# Tuning a minibinder against a pyridoxamine 5'-phosphate oxidase domain

The target is a bacterial pyridoxamine 5'-phosphate oxidase N-terminal domain-containing protein.

Target sequence: MNQSERRQYVFDHRTCILGYSRKNDGPSMSVVYYVRDGDDLLISTMAGRSKALAIARNPKISLCVLDEKWPLGYLQVYANAVIETDFDQTVDVMRRITDLMAGERMPDSKLPAIEAMCREENRVVIRATPYSTFQTPPRHVYTADDIDTLSHTTSSSVPW

Starting binder sequence: SELRRRFEELAKKYLTPEQIEELEKAIAKGHHLAMLVIAANVKDPEQRAELIVAFAKANKIELDDEVWEDLENEMDNEEHKERVRKLR

All structures and binding effects here are computed predictions, and none is an experimental measurement.

## The binder's helices and a connecting loop

How do R to L at position 48, E to P at position 66 and E to Y at position 74 together change affinity for the target?

Prediction: They probably lower it sharply. The variant has no reliable bound pose. In the starting binder, R48 sits near the target's like-charged R57, E66 touches target S50, and E74 forms a salt bridge with R57. Any relief from repulsion may be outweighed by losing that bridge or putting proline in helix 5, but the effects cannot be separated.

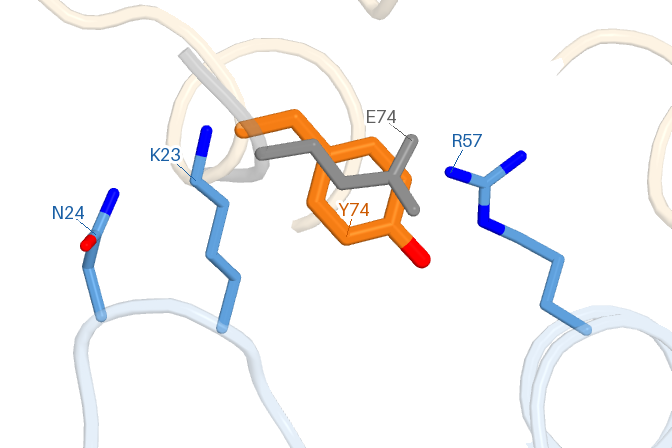
E to Y at position 74 beside target K23, N24 and R57, with the old side chain gray, the new one orange and target residues blue. Here and below, any dashes link polar atoms that lie close in one sampled model; only those that persist from model to model count as bonds in the text.

Is binding better after V to P at position 67, or not?

Prediction: No, it is much worse. The binder's V67, in helix 5, rests against target L53, and with proline no convincing complex forms. Proline lacks a backbone NH, so it may distort the helix as well as disturb this hydrophobic contact.

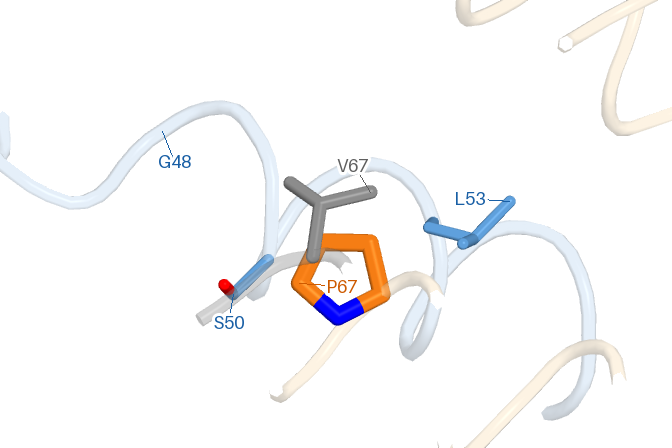
V to P at position 67, with target G48, S50 and L53.

What is the best estimate for I to V at position 61: does it strengthen, weaken or preserve binding?

Prediction: It weakens binding greatly, by this estimate. The binder's I61 lies in a loop and has no lasting contact with the target, yet the variant cannot be placed with confidence. The contacts do not explain this; the lost methylene might support the binder's own fold.

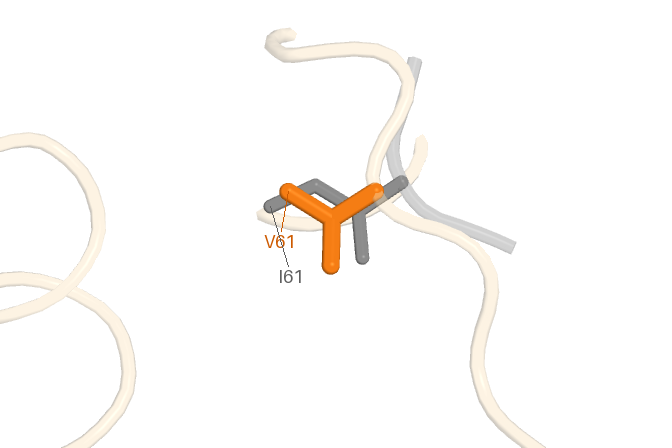
I to V at position 61, laid onto the earlier pose, with no target residue near enough to draw.

After A to T at position 39, how well does this binder bind?

Prediction: Probably far less well than before. A39, in the binder's helix 3, lies against target L53, and the threonine variant has no dependable pose. A larger, branched side chain with a hydroxyl may fit poorly where a methyl group meets leucine.

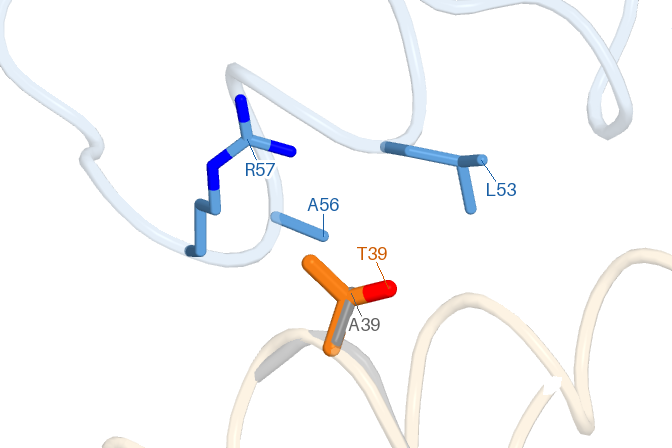
A to T at position 39, laid onto the earlier pose, with target L53, A56 and R57.

Does L to W at position 33 improve binding, or is it a liability?

Prediction: It is a serious liability. The binder's L33, early in helix 3, contacts target T85. With tryptophan the binding mode becomes uncertain, perhaps because the rigid indole is too bulky here. The starting sequence remains the working design.

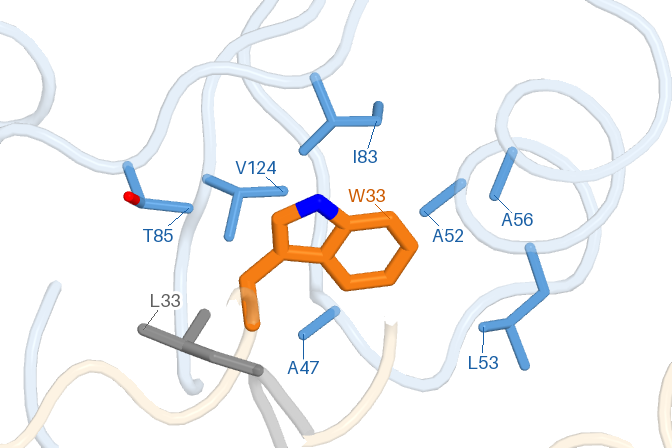
L to W at position 33, with target residues including A47, L53, I83, T85 and V124.

## The charged side of the interface

How does P to E at position 45 change affinity for the target?

Prediction: It probably leaves affinity about the same. P45, in the binder's helix 4, only grazes target K23, whereas glutamate lies against that lysine and forms a salt bridge. Binder E66 also gains a bridge to target R49. Such pairs may repay little more than the cost of shedding water, and the substitution is not kept.

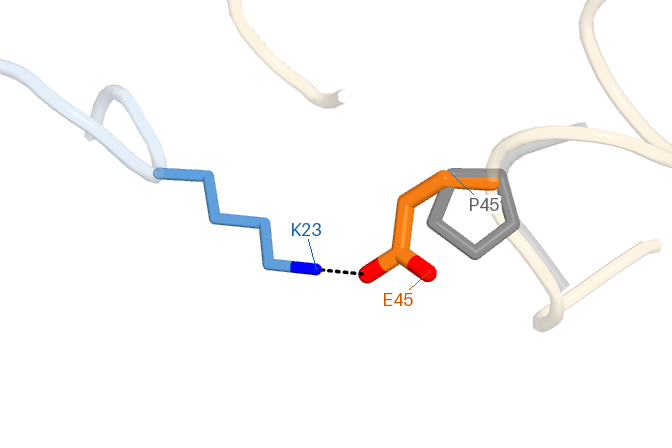
P to E at position 45, with target K23.

Is binding better after R to K at position 48, or not?

Prediction: No, it is far worse. Lysine keeps the positive charge that the binder's helix 4 holds near target R57, but the variant has no trustworthy pose. That repulsion does not explain the loss. Arginine's shape or hydrogen bonding may matter, which would also fit the earlier variant with leucine here.

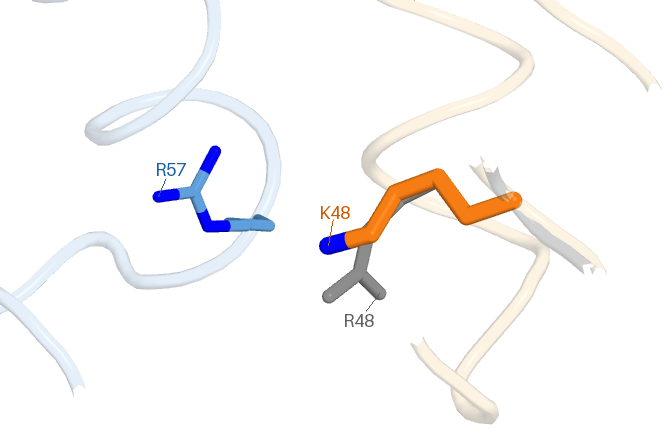
R to K at position 48, laid onto the earlier pose, with target R57.

Taken together, do L to T at position 33, D to T at position 70 and E to W at position 74 strengthen, weaken or preserve binding?

Prediction: They weaken it greatly, by this estimate. In the working design, L33 meets target T85, D70 forms salt bridges with target R22 and R57, and E74 also pairs with R57. The variant has no credible pose. Removing two acids from a basic surface is a plausible cause, though no single substitution can be blamed.

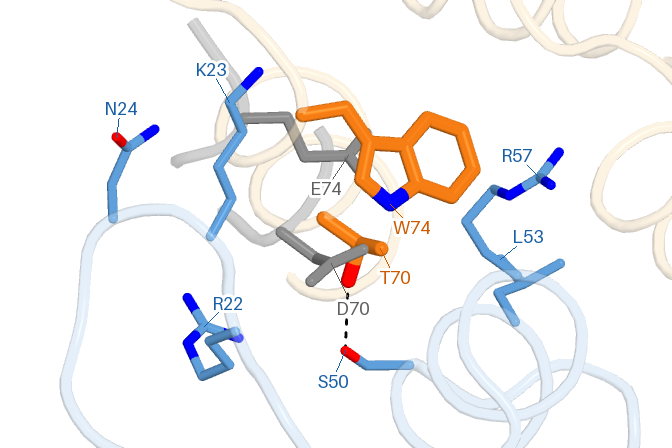
E to W at position 74 and D to T at position 70, with target residues including R22, K23, S50 and R57.

After E to N at position 74, how well does this binder bind?

Prediction: Probably much less well than before. Besides its bridge to target R57, the binder's E74 lies against that arginine and hydrogen-bonds to target K23 through its backbone. Asparagine is polar but shorter and uncharged, and it yields no reliable complex. Polarity alone seems insufficient.

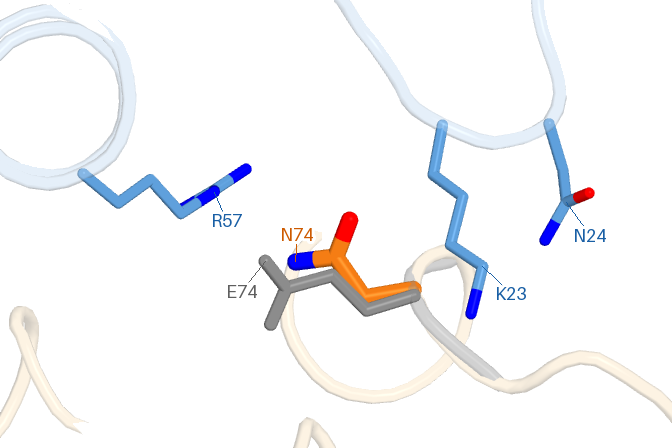
E to N at position 74, laid onto the earlier pose, with target K23, N24 and R57.

Does E to A at position 74 improve binding, or is it a liability?

Prediction: It is a major liability. Again the pose is uncertain. Alanine suits a helix and adds no bulk, so crowding is an unlikely cause. Tyrosine, tryptophan, asparagine and alanine all lack the carboxylate that pairs with target R57, which suggests that this salt bridge helps anchor the binder.

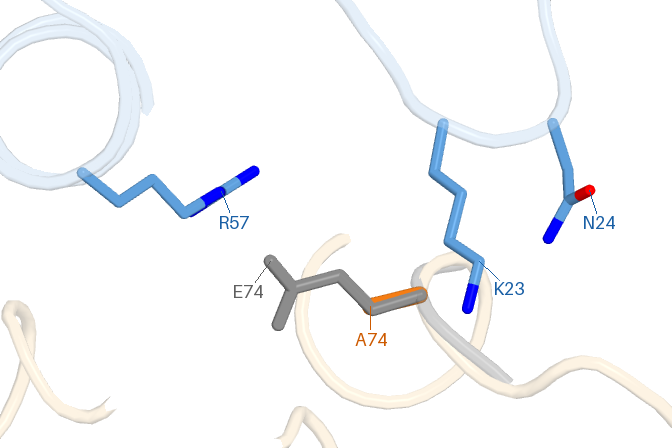
E to A at position 74, laid onto the earlier pose, with target K23, N24 and R57.

How does E to W at position 66 change affinity for the target?

Prediction: It probably lowers it a great deal. The binder's E66 sits against target S50 and hydrogen-bonds to it through its backbone. With tryptophan, no convincing pose emerges. Like the earlier proline, it removes an acid near target R22 and R49, and its ring may also crowd this polar spot. The working design is still the starting sequence.

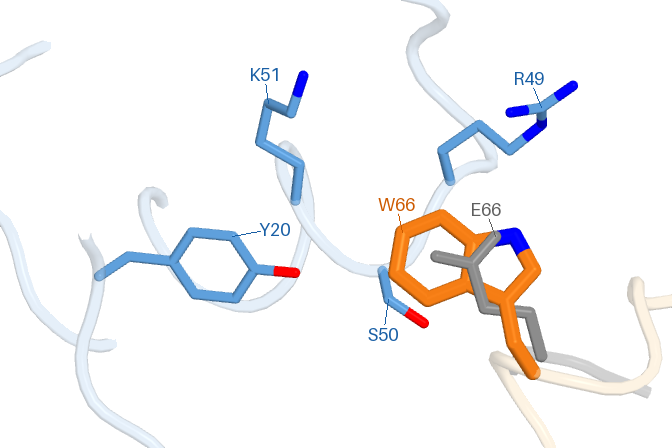
E to W at position 66, with target Y20, R49, S50 and K51.

## Helix 3 and its surroundings

Is binding better after L to N at position 36, or not?

Prediction: No, it is considerably worse. The binder's L36 nestles against target A52 and L53, and the asparagine variant has no dependable pose. An amide is probably costly to bury against side chains that offer it no hydrogen bonds.

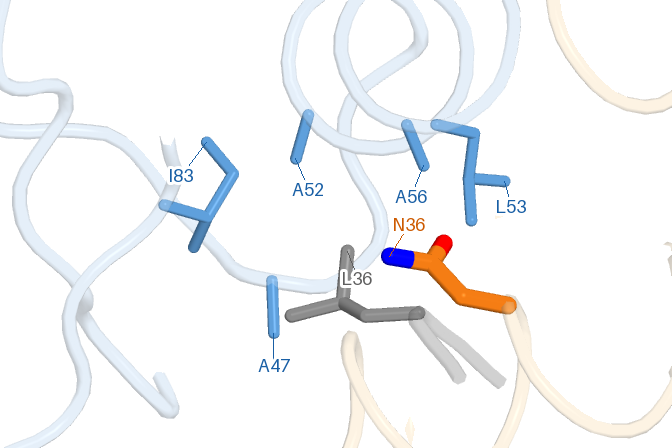
L to N at position 36, with target A47, A52, L53, A56 and I83.

What is the best estimate for H to D at position 31: does it strengthen, weaken or preserve binding?

Prediction: It strengthens binding, by this estimate. H31, in the loop before the binder's helix 3, has no persistent target contact, while aspartate hydrogen-bonds to target T85. The pose also shifts. Binder L33 gains contacts with target N122 and V124, L36 trades target A52 for A47, and H32 lets go of N122.

A carboxylate is a good acceptor for a threonine hydroxyl, so the gain may come from the new bond, the repacking or both. This variant becomes the working design.

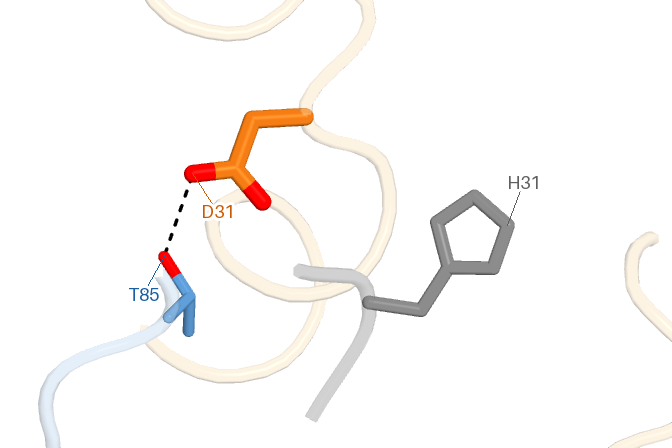
H to D at position 31, with the old binder laid onto the new pose, beside target T85.

After N to Y at position 41, L to V at position 63 and E to I at position 69, how well does this binder bind?

Prediction: Probably far less well than the working design. The binder's N41 only brushes target A56 and R57, whereas tyrosine rests on A56 and hydrogen-bonds to the backbone of target I83. Binder V37 also gains a contact with target T85.

However, the shorter loop residue at 63 loses its faint touch on target L53, and isoleucine at 69 gives up the salt bridge to target R22. Binder L36 also loses L53, and D64 loses a hydrogen bond to the backbone of target S50. These losses may outweigh the gains, but the three substitutions cannot be judged individually. None is kept.

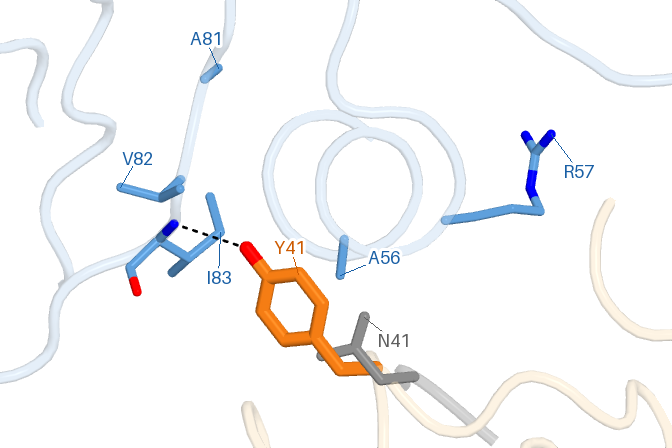
N to Y at position 41, with target A56, R57, A81, V82 and I83.

Does N to I at position 41 improve binding, or is it a liability?

Prediction: It is a liability. Isoleucine loses even the asparagine's light contact with target A56 and R57. The pose shifts toward the starting contacts: binder H32 regains target N122 and L36 regains A52, while D31 loses its bond to T85 and L33 leaves N122 and V124. Undoing the arrangement that came with D31 may account for the decline.

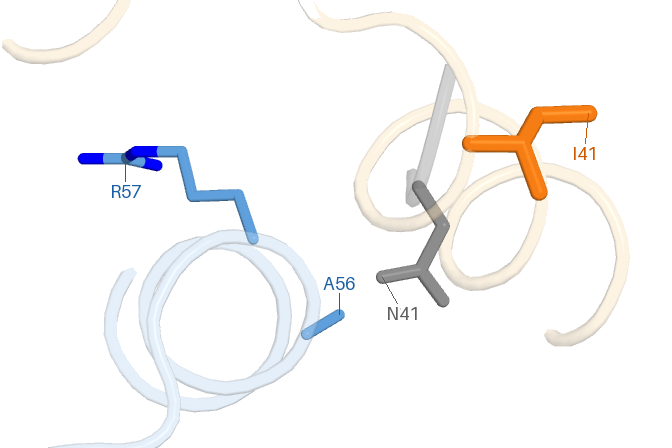
N to I at position 41, with target A56 and R57.

How does N to R at position 41 change affinity for the target?

Prediction: It probably raises it. Arginine turns a glancing touch into packing against target A56, with no contacts lost elsewhere. Its long, flexible chain may reach a surface that isoleucine misses while leaving the charge in water. Tyrosine also reaches A56, but its effect is mixed with two other substitutions. R41 joins D31 in the working design.

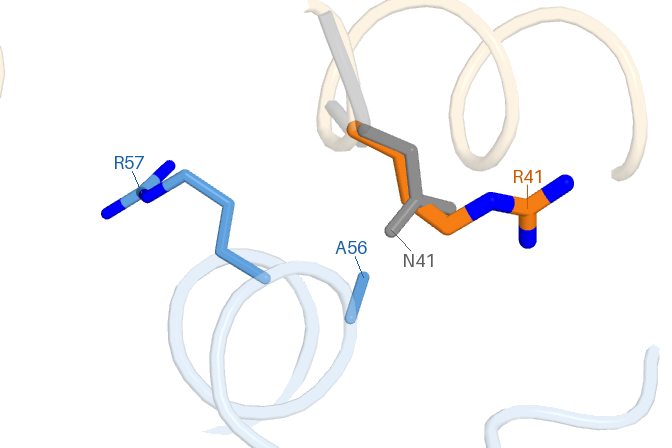
N to R at position 41, with target A56 and R57.

Is binding better after F to Q at position 7, V to I at position 37 and N to D at position 73, or not?

Prediction: Better, yes. Position 7, in the binder's helix 1, makes no regular target contact with either residue. Isoleucine at 37 keeps valine's contact with target I83 and may fill the space more fully. Aspartate at 73 still lies against target N24 but brings a like charge near target D25. Meanwhile, binder E69 is no longer close to D25, and D64 loses its bond to the backbone of target S50.

The contacts offer no clear explanation, and no substitution can take sole credit. All three are kept.

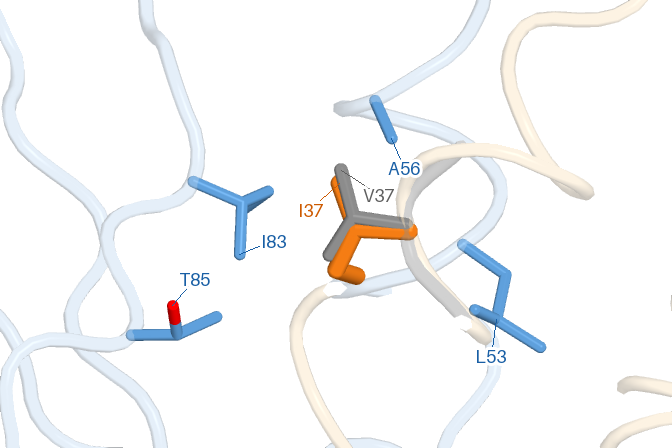
V to I at position 37, with target L53, A56, I83 and T85.

## What the target asks of a binder

The best design carries Q7, D31, I37, R41 and D73. It is predicted to bind far better than the starting binder, with a confidently modelled interface.

Final binder sequence: SELRRRQEELAKKYLTPEQIEELEKAIAKGDHLAMLIIAARVKDPEQRAELIVAFAKANKIELDDEVWEDLEDEMDNEEHKERVRKLR

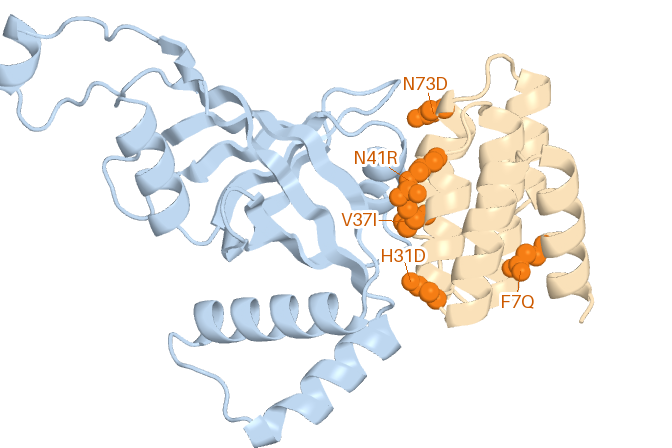
The final complex, with the target pale blue, the binder pale orange and side chains that differ from the start as orange spheres.

The predictions favor a closely fitted hydrophobic patch built from medium and small side chains. Binder L33 meets target T85, N122 and V124, I37 meets I83, and L36, A40 and V67 gather around L53. At its edges, they favor a hydrogen-bond acceptor at position 31 for target T85 and a long arginine at 41 against A56.

They also favor an acidic helix 5. In the final model, binder E66, E69 and D70 pair with target R22, and E74 pairs with R57. The evidence is strongest for glutamate at 74. An added salt bridge to target K23 brings no clear predicted benefit.

The predictions argue against tryptophan at 33 or 66, polar replacements at 36 or 39, isoleucine at 41, proline at 67 and uncharged residues at 74. They also favor keeping R48 and I61, where even conservative substitutions are expected to cost much of the binding.